Reading an antibody's fit to Blc, one mutant at a time

The surface this binder covers is a patch of loops and neighbouring strands, edged by a short helix, on the outer membrane lipoprotein Blc from Azohydromonas. The binder is an antibody Fv. All structures and binding changes here are computed, and none is measured in a lab.

Target: MATAVPLAVAHFRVARQAPVATAPLLDLRRYAGRWFEIARLPLTTERECDSDVTATYTLLGRDRLRIVNSCYTRDGVLEEVRGVARPTGSDGAKLEVCFMPKALRWLPGSWAPYWVLHVDPDYGAAVVGTPDRKHLWLLSRSPFMDDSQLQRLLLHARAQGFDTTQLMRTPQGVHRS

Starting design: VH: QVQLVQSGAEVKKPGSSVKVSCKASGGSLSKFLISWVRQAPGQGLEWMGWILPSSGQTNYAQKFQGRVIITADESSNTAYMELNSLKSEDTAVYYCAKAQVPGPFPPGFIFYYRIDIWGQGTMVTVSS VL: DIVLTQTPLSLPVSLGDQASISCRSSQSFLHYNGGNYLHWYLQKPGQSPKLLIYKVSNRASGVPDRFSGSGSGTDFTLKISRVEAEDLGVYFCSQNNYFGTTTFGAGTKLELK

Predicted complex (target, then binder):
Amino acid sequence: MATAVPLAVAHFRVARQAPVATAPLLDLRRYAGRWFEIARLPLTTERECDSDVTATYTLLGRDRLRIVNSCYTRDGVLEEVRGVARPTGSDGAKLEVCFMPKALRWLPGSWAPYWVLHVDPDYGAAVVGTPDRKHLWLLSRSPFMDDSQLQRLLLHARAQGFDTTQLMRTPQGVHRS
Amino acid sequence: QVQLVQSGAEVKKPGSSVKVSCKASGGSLSKFLISWVRQAPGQGLEWMGWILPSSGQTNYAQKFQGRVIITADESSNTAYMELNSLKSEDTAVYYCAKAQVPGPFPPGFIFYYRIDIWGQGTMVTVSS
Amino acid sequence: DIVLTQTPLSLPVSLGDQASISCRSSQSFLHYNGGNYLHWYLQKPGQSPKLLIYKVSNRASGVPDRFSGSGSGTDFTLKISRVEAEDLGVYFCSQNNYFGTTTFGAGTKLELK
Repeated sequence: MATAVPLAVAHFRVARQAPVATAPLLDLRRYAGRWFEIARLPLTTERECDSDVTATYTLLGRDRLRIVNSCYTRDGVLEEVRGVARPTGSDGAKLEVCFMPKALRWLPGSWAPYWVLHVDPDYGAAVVGTPDRKHLWLLSRSPFMDDSQLQRLLLHARAQGFDTTQLMRTPQGVHRS
Repeated sequence: QVQLVQSGAEVKKPGSSVKVSCKASGGSLSKFLISWVRQAPGQGLEWMGWILPSSGQTNYAQKFQGRVIITADESSNTAYMELNSLKSEDTAVYYCAKAQVPGPFPPGFIFYYRIDIWGQGTMVTVSS
Repeated sequence: DIVLTQTPLSLPVSLGDQASISCRSSQSFLHYNGGNYLHWYLQKPGQSPKLLIYKVSNRASGVPDRFSGSGSGTDFTLKISRVEAEDLGVYFCSQNNYFGTTTFGAGTKLELK
């Protein structure tokens, strides 16, 4: 067991599929704004969020996004966390995110992968995953998405080798009025 | 609904080791962050460390670094805390506890949590 | 590392009194992520600690509304509007740092005069 594995991201040796492919280009200006989490794979660690999960991205300069992730607990308590996203290379769609204070962002393991597998041409929906295929989110500009649209988005994840059999819908409109 | 049941009291000699077990019911251990906290007689609470069983990742208090080993066995739904090189000052009640991780952090990014459900405690007495 | 200083260490009360317990953090609290991860626990005699208040002011499930928490920065307060016999015990505050470690205050014993 390697002790040098980054705190925020674990890398595991497993029998190998091809690397995850992402959208060929991502326009951060168009990607900015509010996204509703429509569905996700189960998280490895149980979280307090019950409903109304959103991510709001604000463009900083030309190459970074400020992140505000929010949700409501079952008791109606608003939970928010703040971070920053940055591109990791020329793809633009392979981002990494950090939720540490600015002074600590240099530490190994403070950044986690955020890979945009697909974004619709109108930037109305997106599929986000991780290179280890353990985590997946379906995002929309609308809190509602019918089953046919959901399945259309999931094809992008399945094409990249994600197992979507455990996909969970995220309730929306529960505590927000 | 989640319950944590710990192993029974132990009497140990200085220089030996103790391994306390913590079995979860009403939920999968792999869904929780498990923290260990001790309380010497008449004293306050002292955090020892935690484990994220889904990944095996641990974080230890500096005071215990090198003496404590926290592990988890998902097949038995049980976490363990082993404390080595025991001294009389290690006489305490040892608690395991489930921590609630706030959302919406990305997976594996566990810096902010709260302890919400505690085991019943395990008295460990170290006497010469 | 964070040091949490609780005052008073002992708080004698009569049933029906208001009670107020202070917790001061050695660090300016606001974790970068906007959450005040300061929590309050009650340990009754012979029992494990139980969560009362999380993130400064949120009552845990089943906790009566006579308990309230407040504060910001480095100064935090737990109040009990009318002390009942079941409220007696030791109260601990707790806080996390940036590296995911936890610190507890030394405790405040709420006891009958």

The prefixes H: and L: mark the binder's heavy and light chains, and residues without a prefix belong to the target. Numbering is sequential along each chain. Each mutant is built on the running best and compared with it, beginning with the starting design.

The first mutant has S to G at position H:54, in CDR-H2, where serine grazes T44 and T45. Is this enhancing, neutral or detrimental?

Result: Enhancing, by prediction, and it becomes the running best. Glycine makes no steady contact, but H:V101 now packs against R47 and H:F105 gains a backbone hydrogen bond to it. Removing the side chain may let the binder settle more snugly.

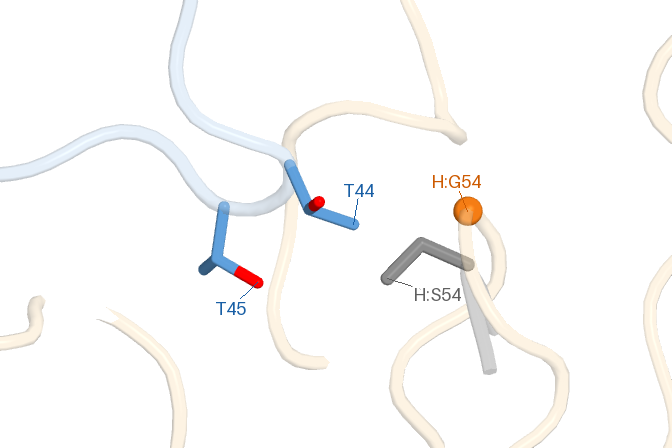
S to G at H:54 beside T44 and T45, with the old side chain gray, the new residue orange and the target blue. Dashes in these pictures mark polar contacts in a single prediction; the text counts only contacts that most of the models share.

In CDR-H1, H:K31 hydrogen-bonds to the backbones of L43 and E46. What is K to R at position H:31 likely to do to binding?

Result: Likely nothing, so lysine stays. Arginine keeps both bonds, adds one to the T44 backbone and rests on E46, while L:F99 loses L107. The bond to E46 joins two backbones, which may explain the tolerance.

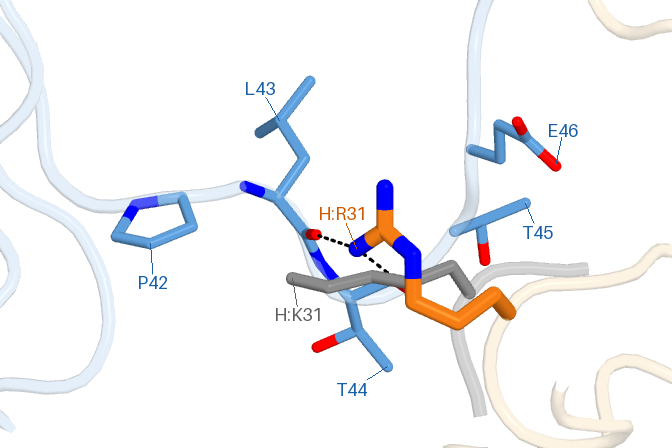
K to R at H:31, with target residues P42 through E46.

Next come S to R at position H:30, which brushes T44, and P to R at position H:106. This CDR-H3 proline lies against F99 and bonds through its backbone to R47. Is the pair bad news for binding?

Result: Yes, predicted binding suffers badly, and no reliable complex emerges. A long, charged side chain may fit poorly beside F99, but the two effects cannot be separated.

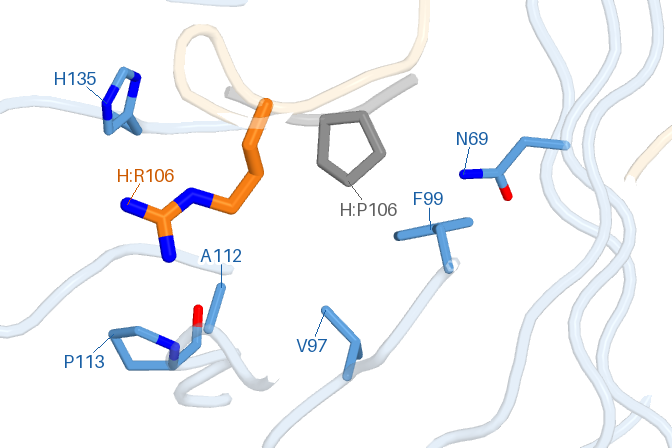
P to R at H:106, with N69, V97, F99 and H135 nearby.

Another mutant combines P to V at position H:102 with R to L at position H:114, both in CDR-H3. The proline skims E48 and E79, and the arginine forms a salt bridge with E48. What does this do to affinity?

Result: It sharply lowers predicted affinity and leaves the binder's placement uncertain. Leucine cannot form that salt bridge, though the branched valine may share the blame.

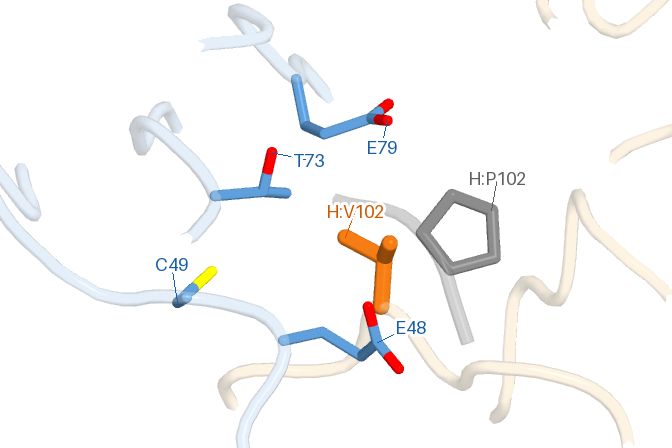
P to V at H:102, near E48, C49, T73 and E79.

H:P107 nestles against L43, H135 and W137, while L:Y37, in CDR-L1, just reaches V81. If we introduce P to I at position H:107 and Y to D at position L:37, should we expect improvement?

Result: No, expect a steep decline, with no trustworthy model of the complex. Losing proline's rigidity or placing a charge near V81 could each be responsible.

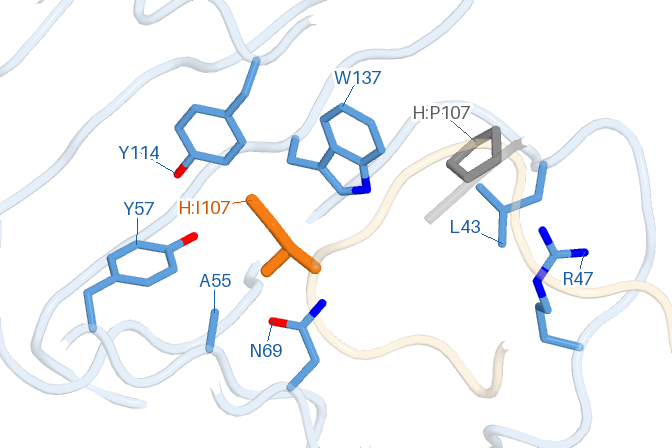
P to I at H:107, laid onto the earlier design's pose near L43, R47 and W137.

H:F105 packs against V81 and F99 and makes a backbone hydrogen bond to R47. Suppose someone claims that F to P at position H:105 beats the running best. Do you agree?

Result: Disagree; it is predicted to bind far worse, and its position on the target is unresolved. Proline probably cannot cover the hydrophobic surface that the aromatic ring reaches.

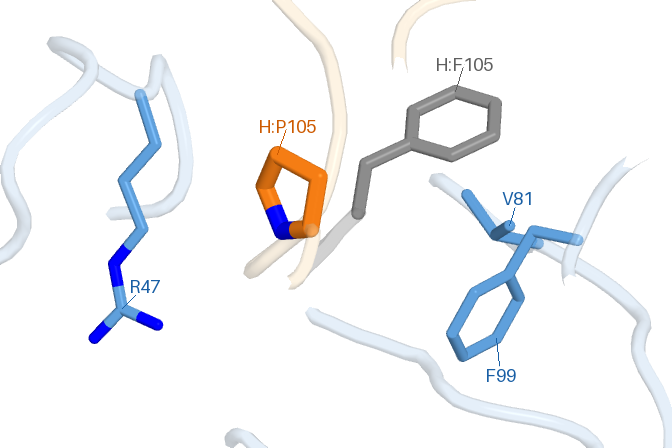
F to P at H:105, beside R47, V81 and F99.

The framework residue L:Y54 lightly touches E48, V77 and E79. Is Y to D at position L:54 enhancing, neutral or detrimental?

Result: Strongly detrimental in the prediction, which finds no convincing complex. Repulsion between aspartate and the two glutamates is a plausible cause.

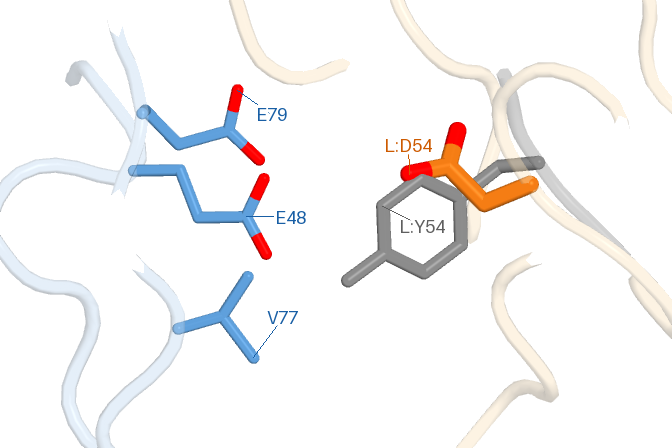
Y to D at L:54, laid onto the earlier design's pose near E48, V77 and E79.

In CDR-L1, L:Y32 rests on P101. What is Y to E at position L:32 likely to do to binding?

Result: Likely enhance it greatly, and this mutant becomes the running best. Glutamate packs against R82 and makes a backbone hydrogen bond with it. L:N33 also packs on R82, and L:H31 meets M100 and P101. The loop seems to reseat, perhaps helped by a negative charge near the arginine, although no salt bridge is seen.

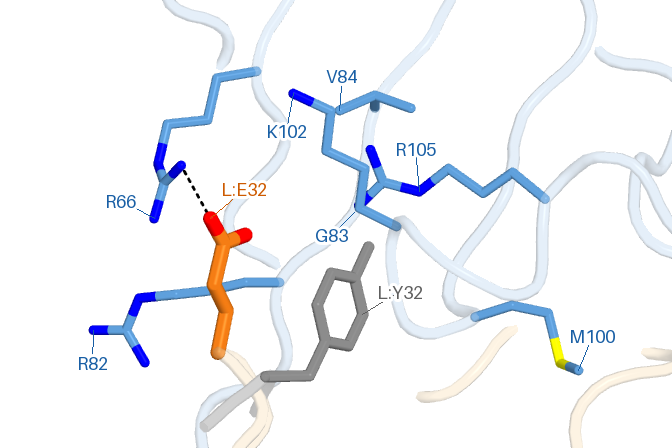
Y to E at L:32, with R82, M100, K102 and R105 among its neighbours.

Now take F to W at position H:32 together with K to S at position H:98. The phenylalanine lies against E46, and the lysine forms a salt bridge with it. Does this spell trouble for binding?

Result: Yes, predicted binding falls a long way, and the binder cannot be placed with confidence. Serine gives up the charge pair and tryptophan may crowd E46, but neither is tested alone.

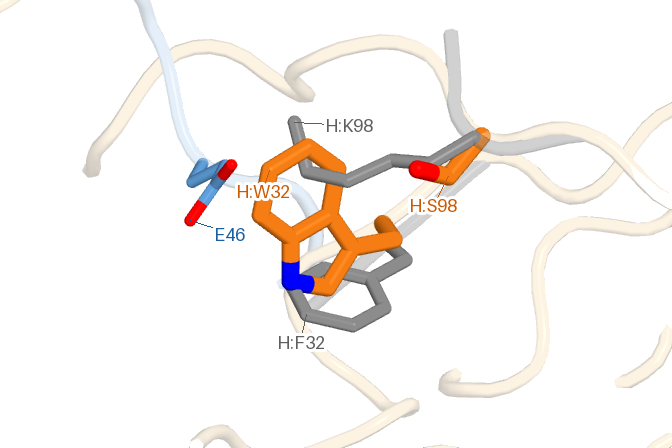
F to W at H:32 and K to S at H:98, laid onto the earlier design's pose beside E46.

H:P106 still contacts F99 and bonds to R47. What does P to V at position H:106 do to affinity?

Result: It lowers predicted affinity greatly. Valine touches V81 and F99, but H:F105 trades V81 for L43 and H135. The backbone bonds from H:P104 to N69, and from H:105 and H:106 to R47, disappear. Proline probably holds the loop tip in shape, which also fits the earlier mutant with arginine here.

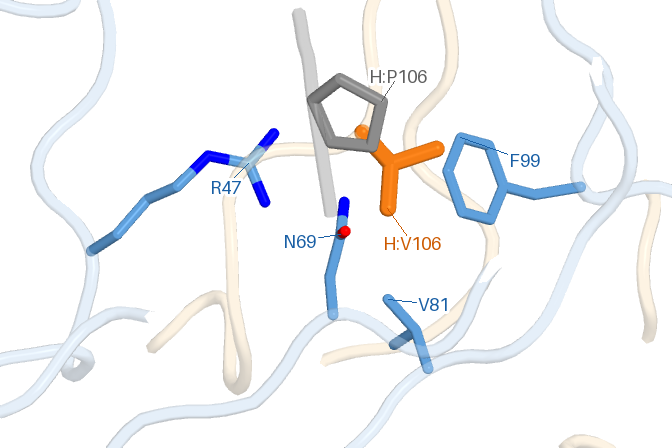
P to V at H:106, with R47, N69, V81 and F99.

With L:E32 in place, H:K31 has just its backbone bond to E46. Should we expect K to R at position H:31 to improve the binder?

Result: No, expect no meaningful change, so lysine stays. Arginine adds bonds to the L43 and T44 backbones and packs on E46, perhaps only replacing bonds to water.

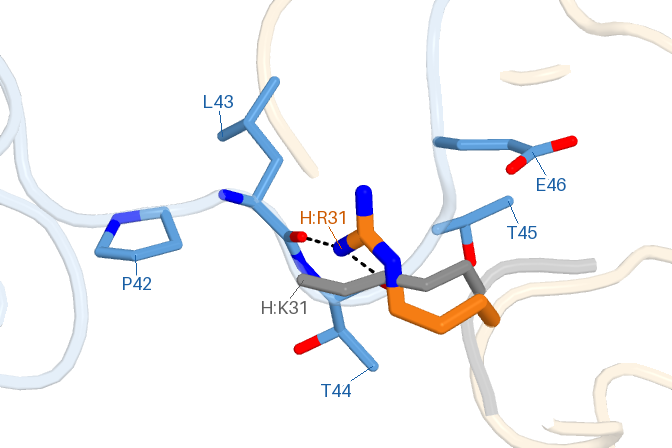
K to R at H:31, alongside L43, T44, T45 and E46.

H:F105 still spans V81 and F99 and bonds to R47. Would you agree that F to P at position H:105 improves on the present running best?

Result: Disagree; modelled binding is far weaker. Proline keeps the bond and touches R47 and V81, but misses F99. H:F109 also loses V97, and L:H31 loses M100. The aromatic ring appears to help seat its neighbours too.

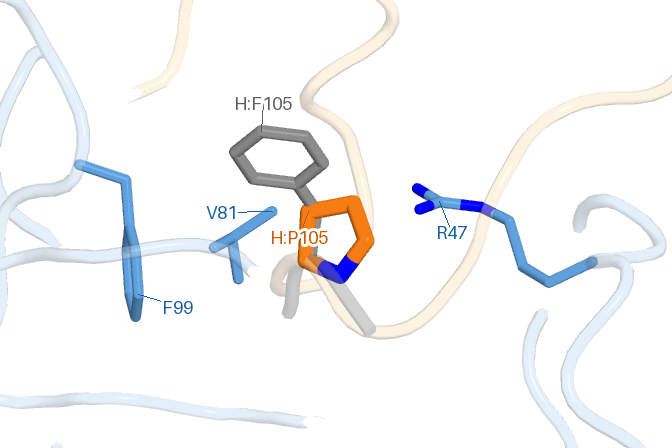
F to P at H:105, among R47, V81 and F99.

Consider V to I at position H:101 with P to G at position H:102. The valine packs on R47 and shares a backbone bond with E48, while the proline grazes both. Is the pair enhancing, neutral or detrimental?

Result: Enhancing, as computed, and both replacements join the running best. Isoleucine keeps valine's contacts and reaches T45, while glycine only brushes E48. L:Y98 gains M100 as L:H31 loses it, and H:P107 leaves L43. Fuller packing, a freer backbone or both may account for the gain.

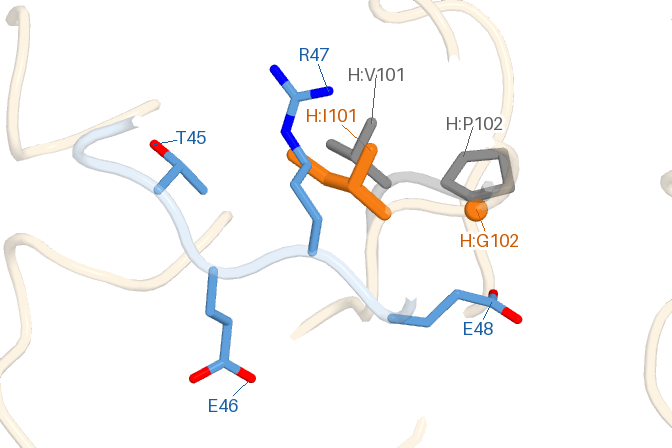
V to I at H:101 and P to G at H:102, beside T45 through E48.

On this design, H:K31 keeps its backbone bond to E46. What is K to R at position H:31 likely to do here?

Result: Likely nothing, and lysine is retained. Arginine again bonds to the L43 and T44 backbones, and packs on T44 and E46. More contacts need not mean a better design.

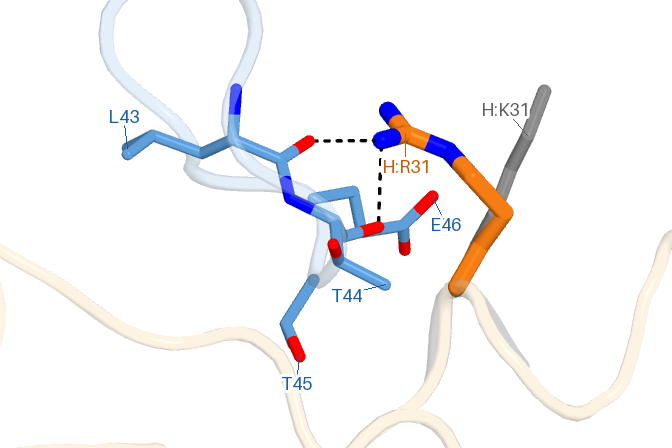
K to R at H:31, with L43 through E46.

In CDR-H3, H:F109 touches V97, C98, F99, S110 and A112. Is F to I at position H:109 bad news for binding?

Result: Yes, predicted binding suffers. Isoleucine keeps only F99, although H:P107 regains L43. This patch seems to need a broad ring, beyond hydrophobicity alone.

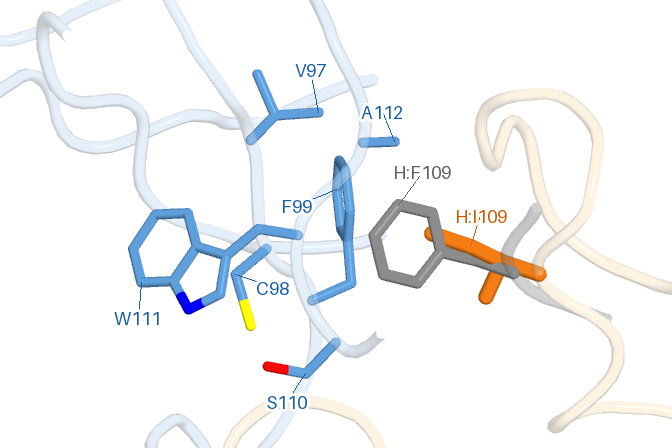
F to I at H:109, near V97, C98, F99, S110 and A112.

H:G54 sits just within reach of T44. What does G to A at position H:54 do to affinity?

Result: It lowers predicted affinity, even though alanine packs on T44 and H:P107 regains L43. Glycine outdoes both serine and alanine, suggesting tight space or a backbone shape that suits glycine.

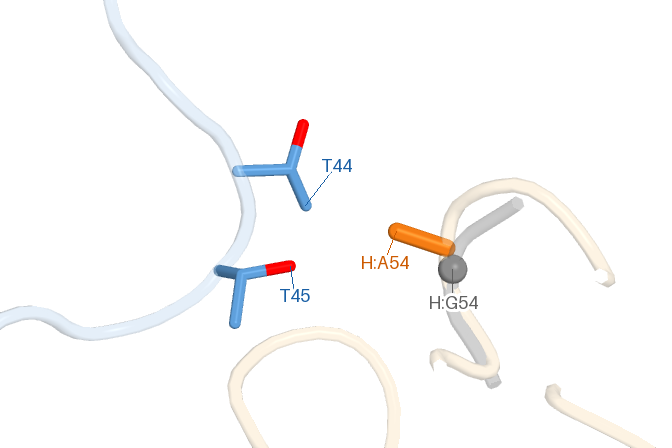
G to A at H:54, beside T44 and T45.

In CDR-H1, H:L33 makes glancing contact with T45. If we introduce L to R at position H:33, should we expect improvement?

Result: No, expect a large decline. Arginine finds no steady partner on the target, and H:I101 loses R47 while H:P107 regains L43. The contacts explain this only partly; the bulky charge may disturb the neighbouring CDR-H3.

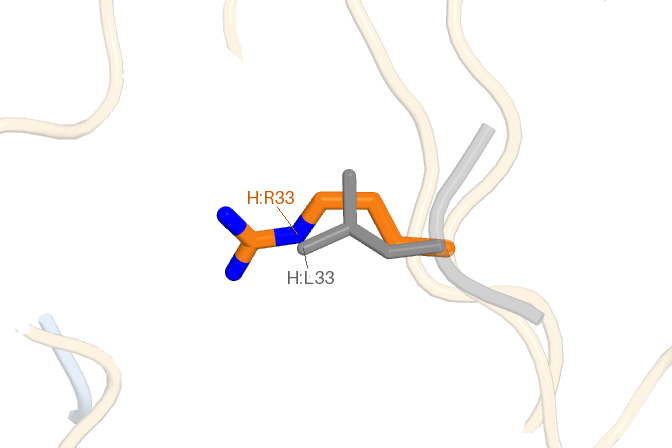
L to R at H:33, with no target residue close enough to be drawn.

The overall best carries H:G54, H:I101, H:G102 and L:E32. It is predicted to bind far better than the starting design, with a confidently modelled interface.

Final design: VH: QVQLVQSGAEVKKPGSSVKVSCKASGGSLSKFLISWVRQAPGQGLEWMGWILPGSGQTNYAQKFQGRVIITADESSNTAYMELNSLKSEDTAVYYCAKAQIGGPFPPGFIFYYRIDIWGQGTMVTVSS VL: DIVLTQTPLSLPVSLGDQASISCRSSQSFLHENGGNYLHWYLQKPGQSPKLLIYKVSNRASGVPDRFSGSGSGTDFTLKISRVEAEDLGVYFCSQNNYFGTTTFGAGTKLELK

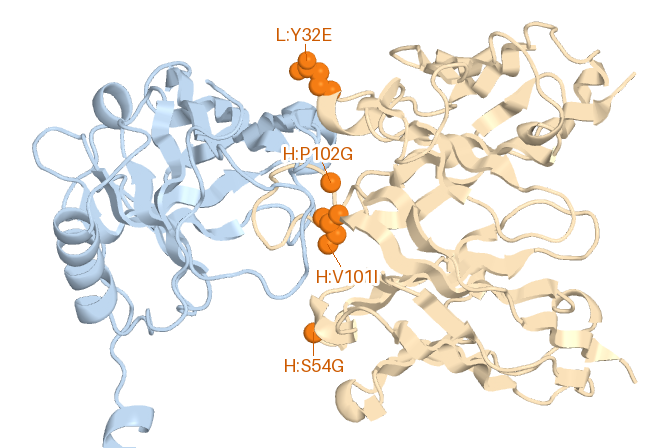
The whole final complex, with the target pale blue, the binder pale orange and the side chains that differ from the start as orange spheres.

The predictions favor a CDR-H3 that presents aromatic rings at H:105 and H:109 to the hydrophobic surface around V81, V97 and F99, with proline at H:106 to hold its shape. H:P104 sits against N69 and its neighbours, and H:P107 against H135 and W137. Beside the loop from T44 to E48, they favor glycine at H:54 and the pairing of isoleucine at H:101 with glycine at H:102, while lysine and arginine serve equally at H:31.

The favored design also matches charges. H:K98, H:R114 and L:K55 pair with E46, E48 and E79, respectively, though none is tested alone, and glutamate at L:32 lies against R82. The predictions argue against shrinking the CDR-H3 aromatics, adding a side chain at H:54, putting arginine at H:33 or bringing an acid to L:54, where the target is already acidic.